The binder covered a surface made mostly of loops on a CaiB/BaiF family protein from the Terrabacteria group. Aromatic side chains lay there among asparagines and acidic residues, with the target's C-terminal tail alongside.

Target sequence: MEKDLREVMRTFAQLKQDHTHDRDQSNNYGCFNVEGCRNCNYTFNSSECVACHNCDSCFDCVQCVDCRDCAYCVGLNGARFHFLNTEYTELEYYNKLRFYGIKWEVESGI

Starting minibinder, 90 residues: SMSPAAREYLRLGNIVFKRMVKQLIKKTGVSHKDARKDVAEQWRKLLKNGVKVEALAKLSDADLDEIIALLRKPDGDLAGAIAVVKRANQ

This is the structural model for those sequences.
């Protein structure tokens, strides 16, 4: 009834191996359509992010979690349309990106 | 530089991700931007529930269409989508 400790340790080793096997040199996991990101998990359609988790369409963000459409943000959780940690409307946010020449849509190179 | 296994994981994943985006656009007519975000949410659900990129790579276009339809239901049918992946990989 108690689990065999050898089986627990074997399962844990396999989970670690699968996780390590699937990581690239930048230590990203589950990240696709990204460029210049490192230490990110489950982050998509993003560039130059560091230590972000569950983010999408984020540009130069650090330690953000569950964020969408954010640029130059640090330590935000569940944010959308933030630029330098300040919230904007969708239109204002994209105007900020255009004004500073930030291109976050990446289609080329695949 | 990347290890060979990590490079193949990324190559395979990016190919399948883009296939799924194309299938979603074909079926729904949404913009490429909206499709990328929608598929990314679907992939987060699948990957966090143990679905491997290699398993996704074996899916036919019909399988992808079925998964898309299941996951886009208002309540999302993740169990149904995982079942499609498992069936396709037997």
């Amino acid at each position: 009834m108690e689990k065999d400790l050898r089986e627990v340790m074997r399962t844990f080793a396999q989970l670690k191996q699968d996780h390590t096997h699937d990581r690239d040199q930048s230590n990203n996991y589950g990240c696709f359509n990204v460029e210049g990101c490192r230490n990110c998990n489950y982050t998509f359609n993003s560039s130059e992010c560091v230590a972000c988790h569950n983010c999408d369409s984020c540009f130069d963000c650090v330690q953000c979690v569950d964020c969408r459409d954010c640029a130059y943000c640090v330590g935000l959780n569940g944010a959308r349309f933030h630029f330098l940690n300040t919230e904007y409307t969708e239109l204002e946010y994209y105007n900020k990106l255009r004004f500073y020449g930030i291109k976050w849509e990446v289609e080329s190179g695949i | 530089s990347m290890s060979p296994a990590a490079r193949e994981y990324l190559r395979l994943g990016n190919i399948v991700f883009k296939r799924m985006v194309k299938q979603l656009i074909k079926k729904t007519g949404v913009s490429h931007k909206d499709a990328r975000k929608d598929v990314a949410e679907q992939w987060r659900k699948l990957l966090k529930n143990g679905v491997k990129v290699e398993a996704l790579a074996k899916l036919s276009d019909a399988d992808l269409d079925e998964i898309i339809a299941l996951l886009r239901k208002p309540d999302g049918d993740l169990a149904g989508a995982i079942a499609v992946v498992k069936r396709a990989n037997q």

Binder helices 1 and 2 supplied most of the interface, meeting the target's aromatic F32, Y42 and F44 and their polar neighbours. All structures and binding effects described here were computed, and none is an experimental finding. Each trial was made on the baseline, meaning the best design up to that point.

Applied to the starting binder in trial 1, F17->W + E41->F was predicted to be highly detrimental to binding. Binder F17 had rested against target N33 and F44, while E41 formed a salt bridge with target R68. The variant could not be placed reliably, so crowding by tryptophan and loss of the bridge remained only possible causes.

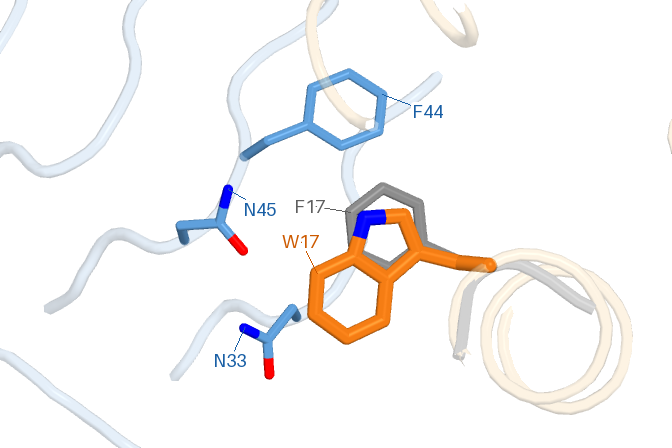
F17->W laid onto the earlier pose, with the old side chain gray, the new one orange, and target N33, F44 and N45 blue. Dashes in these pictures mark polar contacts in a single prediction; some don't hold up in repeat predictions, and the text doesn't count them.

Once A6->L + R36->L was introduced in trial 2, predicted binding became much weaker. Binder A6 had touched target D24, and R36 had lain against target N45 and E105. No dependable pose emerged, but both leucines would have brought greasy side chains into polar surroundings.

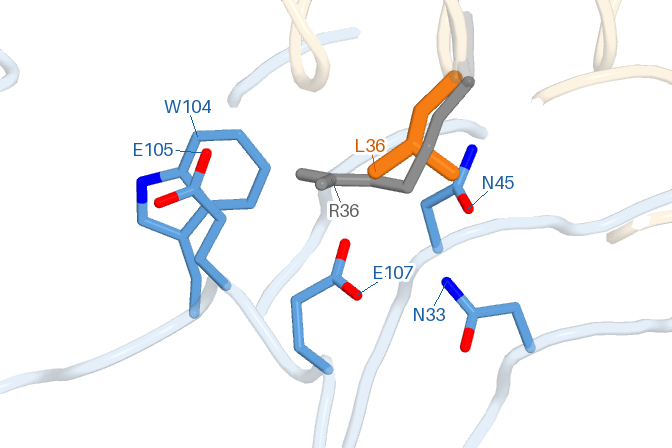
R36->L laid onto the earlier pose, near target N45, W104 and E105.

Relative to the baseline, E41->D + R44->N in trial 3 gave a far poorer predicted binder, with no settled pose. From helix 2, binder R44 had hydrogen-bonded to the backbone of target Y42 and C55, leaned on Y42 and F44, and paired with D56. Asparagine probably could not span that site, and the shorter aspartate may have fallen short of target R68.

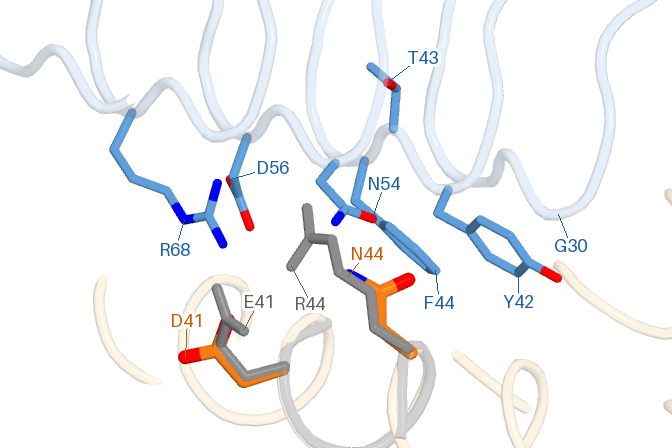
E41->D + R44->N laid onto the earlier pose, near target Y42, F44, D56 and R68.

In trial 4, the K37->N + R44->T variant was expected to associate far less readily than the baseline. Binder K37 and R44 had formed salt bridges with target D69 and D56, respectively. Removing both positive charges plausibly cost helix 2 its hold on these acids, although the new contacts were undetermined.

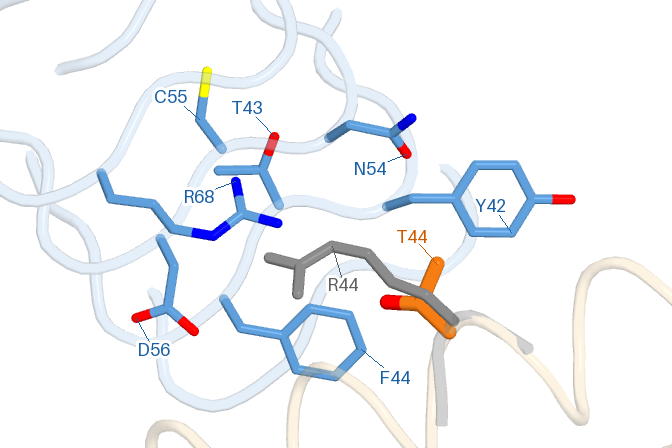
R44->T laid onto the earlier pose, near target Y42, C55 and D56.

The H32->Y variant of trial 5 bound much worse in the predictions. Binder H32, on helix 2, had sat against E107 in the target's tail. The larger ring may have fitted poorly there, but without a reliable pose the size of the loss went unexplained.

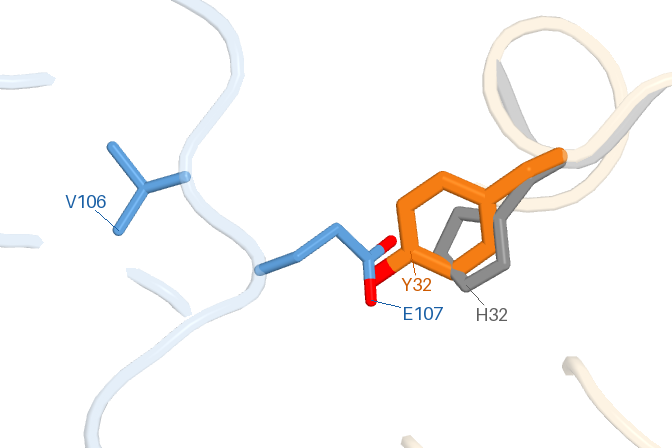
H32->Y laid onto the earlier pose, beside target V106 and E107.

Trial 6, S1->T, was expected to bind less tightly than the baseline. The binder's first residue had made no lasting contact with the target, and the variant's placement was uncertain, so the contacts offered no explanation.

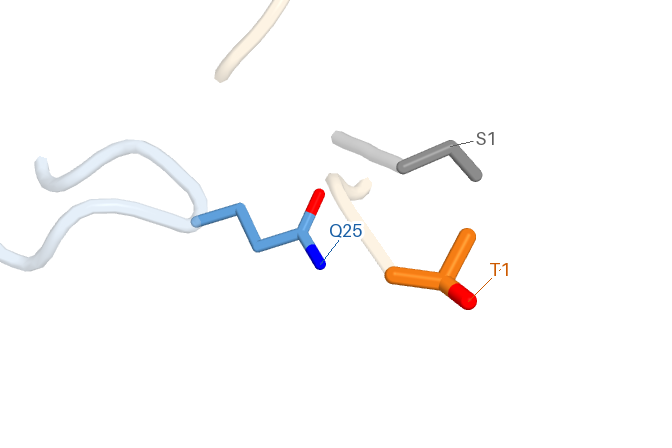
S1->T laid onto the earlier pose, with target Q25.

Applied in trial 7, Y9->F + R44->Q was predicted to harm binding severely and left no trustworthy pose. Binder Y9, on helix 1, had touched target D22 and F32. Phenylalanine kept its ring without the hydroxyl, while glutamine lacked the charge that had paired with target D56. Either change could have contributed.

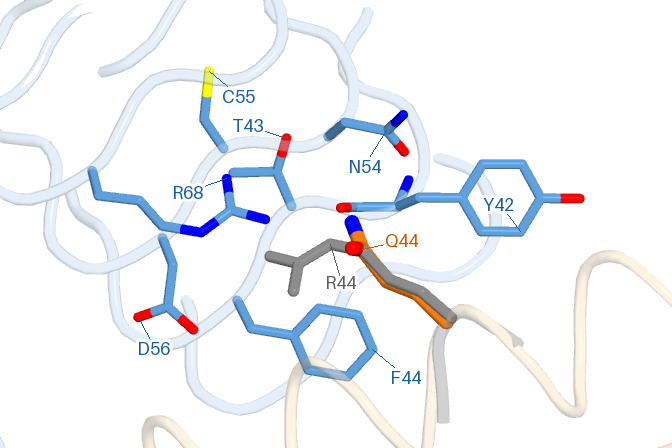
R44->Q laid onto the earlier pose, near target Y42, F44 and D56.

With K33->V + K48->S introduced in trial 8, the design became a weaker binder in the model. Binder K33 had rested on target W104, while K48 lay against target Y42 and hydrogen-bonded to N54. The short replacements probably lacked the reach for these contacts, though their positions were uncertain.

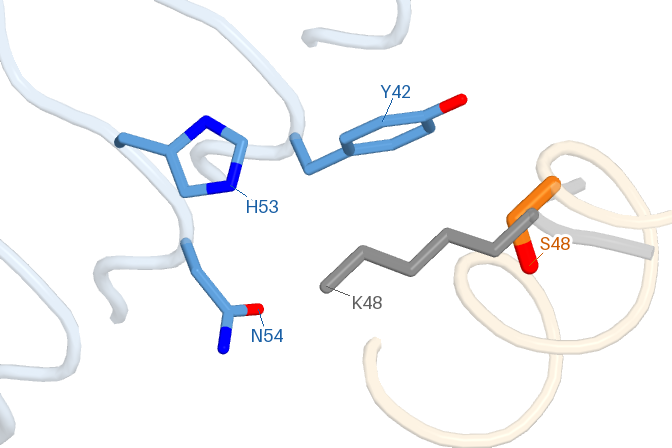
K48->S with target Y42, H53 and N54.

Compared with the baseline, L10->D + R36->E in trial 9 made predicted binding far poorer. Binder L10 had touched target D24, and R36 had touched target E105, so each new carboxylate would have faced an acid. Repulsion was a reasonable inference, with no firm pose to confirm it.

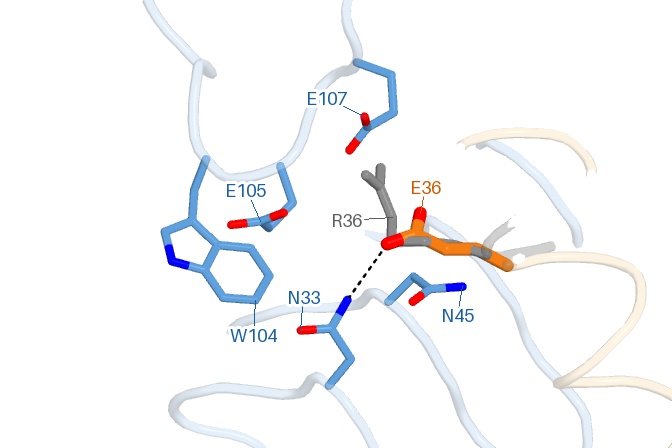
R36->E with target N45, E105 and E107.

In trial 10, the R36->K variant was predicted to associate more readily, and it became the baseline. Lysine kept the hydrogen bond from the binder's backbone to target N45 and the packing against that residue, but gave up contact with target E105. No new contact accounted for the gain; a slimmer side chain may simply have fitted more easily.

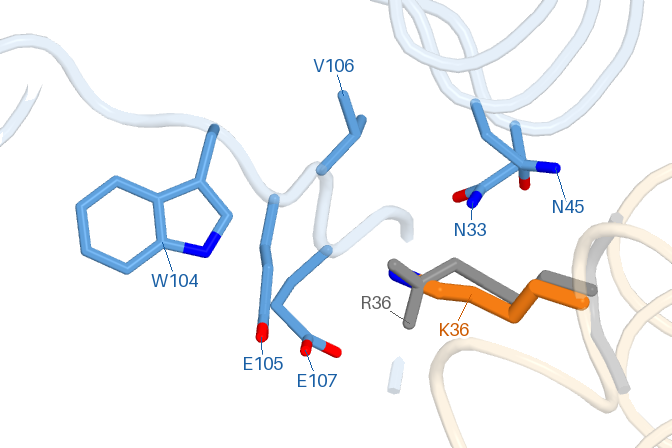
R36->K with target N33, N45 and E105.

The K18->E variant of trial 11 was computed to bind much worse. In the new baseline, binder K18 on helix 1 formed a salt bridge with target E107 and touched S108 and I110. The variant had no clear pose, but charge reversal probably turned attraction to the tail into repulsion.

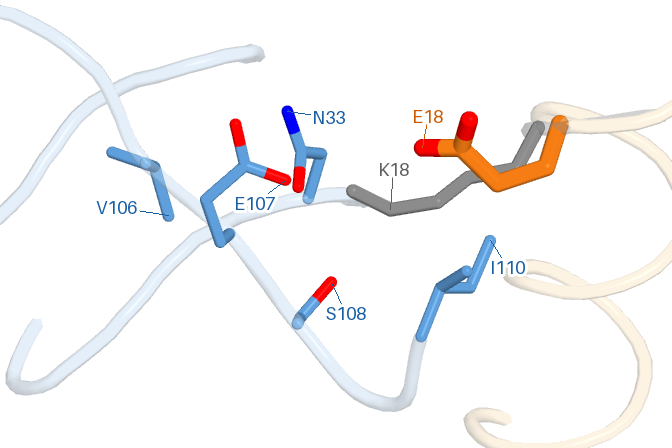
K18->E laid onto the earlier pose, near target E107, S108 and I110.

Trial 12, L10->T + K36->Q, was expected to bind more tightly than the baseline, and both substitutions were carried forward. Binder position 10 only grazed the target before and after, and Q36 held target N45 as lysine had, suggesting that a positive charge was dispensable there. Elsewhere, binder M2 met target Q25, binder L47 met target F32, and binder K33 gained a hydrogen bond to target Y94. Neither substitution could be credited alone.

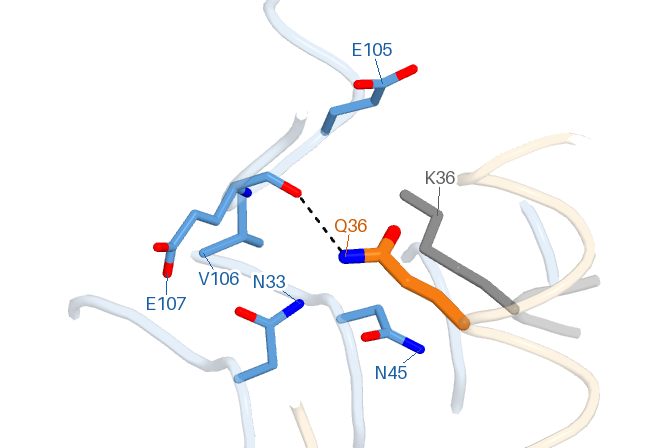
K36->Q with target N33, N45 and E107.

Applied to this baseline in trial 13, R44->K was predicted to be detrimental to binding. Lysine touched target F44 and N54 but lost arginine's hydrogen bonds to Y42, C55 and N54 and its salt bridge with D56. Binder K18 and K33 also let go of target I110 and Y94, respectively. Charge alone appeared insufficient, probably because arginine's broad guanidinium group can bridge more acceptors.

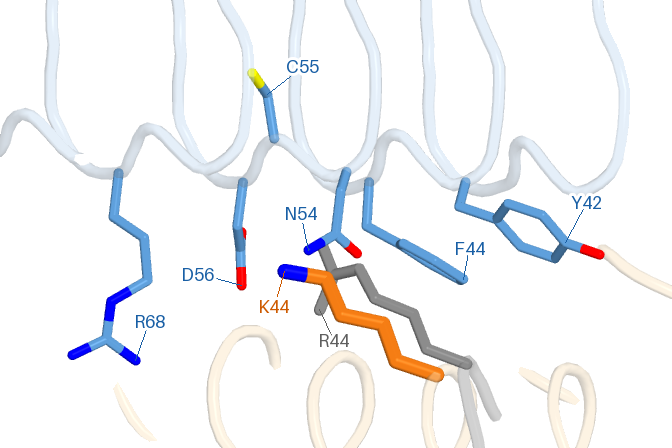
R44->K with target Y42, F44, N54, C55 and D56.

Once K22->R + R44->F was introduced in trial 14, modelled binding became far weaker and the pose uncertain. Binder K22, on helix 1, had touched target I110, and arginine preserved its charge. Phenylalanine at binder position 44 was the likelier problem, since its ring could replace none of the polar bonds, but it was not tested alone.

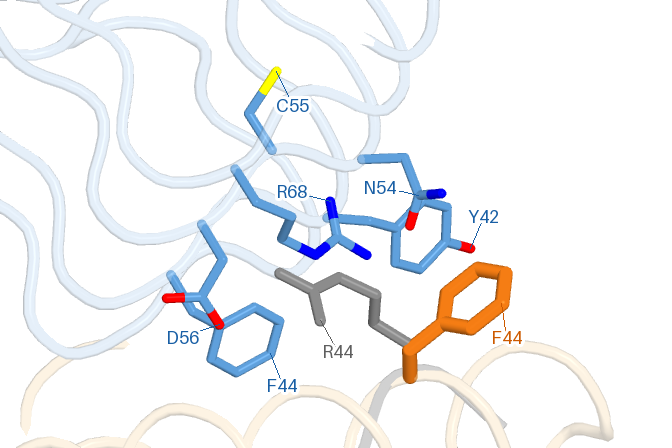
R44->F laid onto the earlier pose, near target Y42, F44 and D56.

Relative to the baseline, Y9->L + Q36->E in trial 15 produced a much poorer predicted binder that could not be positioned reliably. Binder Y9 had lain against target D22, and Q36 against target N45. Leucine offered the aspartate no polar partner, and glutamate may have been repelled by the target's acidic tail.

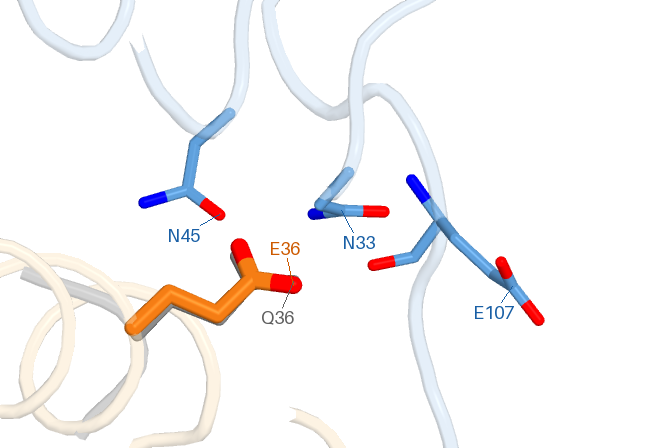
Q36->E laid onto the earlier pose, near target N33, N45 and E107.

In trial 16, the A40->I variant was expected to associate much less readily. Binder A40, on helix 2, had sat directly against target F44. No convincing pose was obtained, but a bulky, branched side chain plausibly kept the helix from approaching that ring.

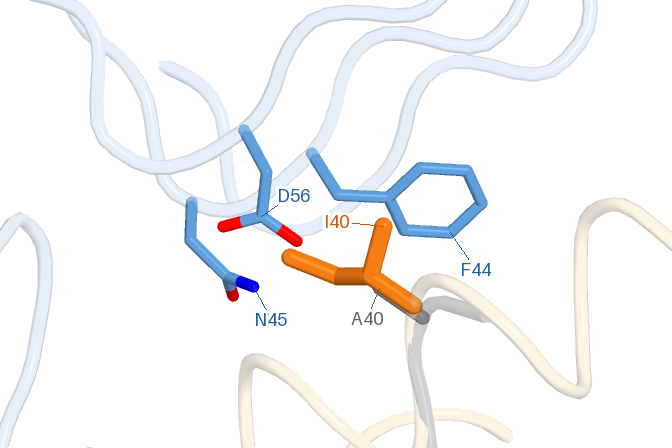
A40->I laid onto the earlier pose, near target F44, N45 and D56.

The Y9->R + K37->Y variant of trial 17 was predicted to bind better and became the baseline. Binder R9 kept the contact with target D22 and added hydrogen bonds to the backbone of H21 and D22. Binder Y37 lay against target D56 and R68, giving up lysine's salt bridge with D69 but also its unfavorable closeness to R80. Binder K33 now paired with target D69, while binder I15 and F17 gained contact with target I110 and N45, respectively. Together these changes apparently outweighed the loss of binder E41's bridge to target R68 and binder R44's hydrogen bond to target N54.

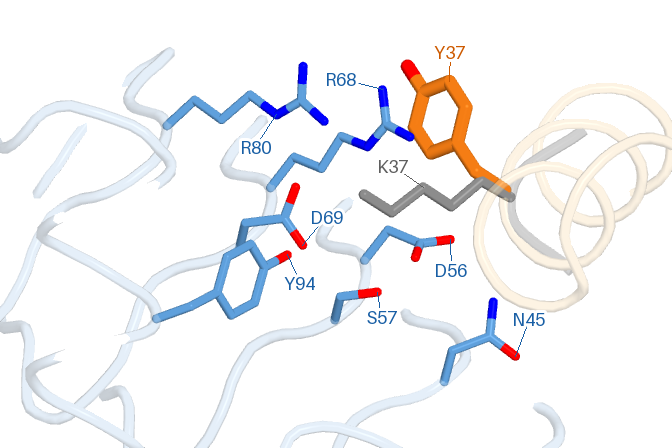
K37->Y with target D56, R68, D69 and R80.

Trial 18, A6->T + Y37->K, was expected to bind far less tightly than the baseline. Binder T6 rested on target D24, which alanine had only brushed, and the restored lysine again paired with target D69 close to R80. Binder R9 and E41 gained salt bridges to target D22 and R68, while binder I15 lost target I110. Tyrosine's packing may have been worth more than the added bridges, though threonine could also have caused the loss.

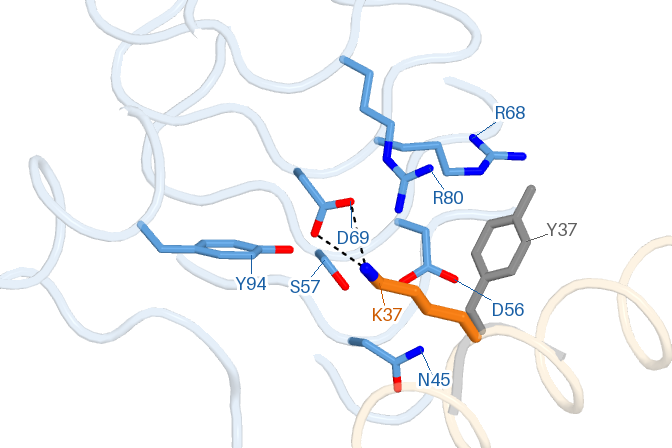
Y37->K with target D56, R68, D69 and R80.

Applied in trial 19, W43->V + R44->Y was predicted to be strongly detrimental to binding. Binder W43 had covered target F32 and F44, a span probably beyond valine, and tyrosine could not reproduce arginine's salt bridge with target D56. No reliable pose separated the two effects.

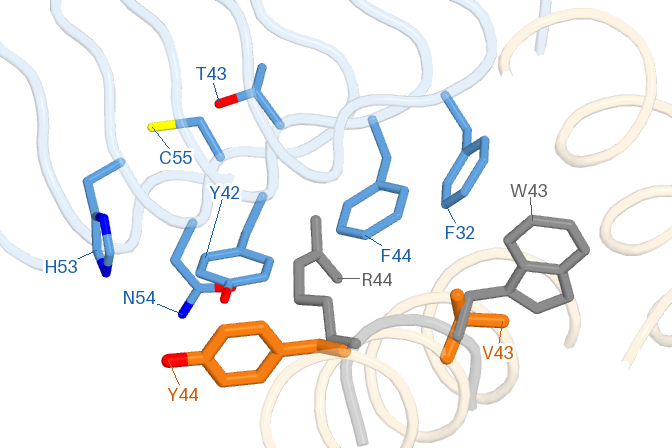
W43->V + R44->Y with target F32, Y42, F44 and C55.

The best design overall came from trial 17. It carried Y9->R + L10->T + R36->Q + K37->Y and was predicted to bind far better than the start, with a confidently modelled interface.

Final sequence: SMSPAARERTRLGNIVFKRMVKQLIKKTGVSHKDAQYDVAEQWRKLLKNGVKVEALAKLSDADLDEIIALLRKPDGDLAGAIAVVKRANQ

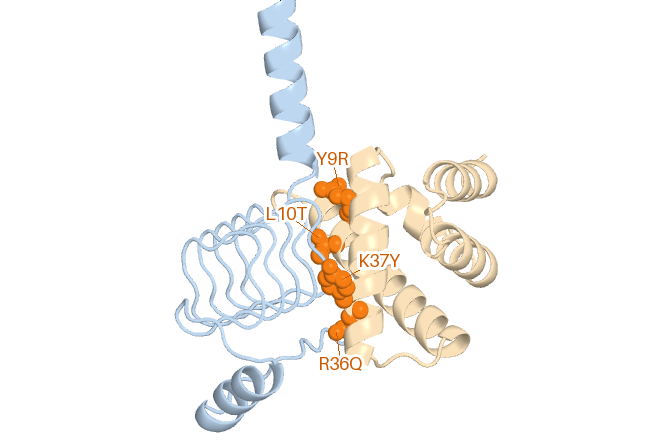
The final complex, with the target pale blue, the binder pale orange and side chains differing from the start as orange spheres.

The predictions favored a binder that covered target F32 and F44 with hydrophobic side chains: aromatic F17 and W43, aliphatic L47 and V53, and a small alanine at position 40. Beside that patch they favored arginine at binder position 44, bonded to the target's backbone and D56, where even lysine fell short. Binder N14 and K48 supplied further hydrogen bonds, K18 held the target's tail, and K33 and K52 paired with target D69 and D22.

At binder position 36, lysine was preferred to arginine, and glutamine did well alongside T10. Arginine at 9 and tyrosine at 37 were favored as a pair. The predictions argued against extra bulk at binder position 40, tyrosine at 32, glutamate at 18 and replacing R44. On the weaker evidence of paired substitutions, they also discouraged acids at binder positions 10 and 36, which faced acidic stretches of the target.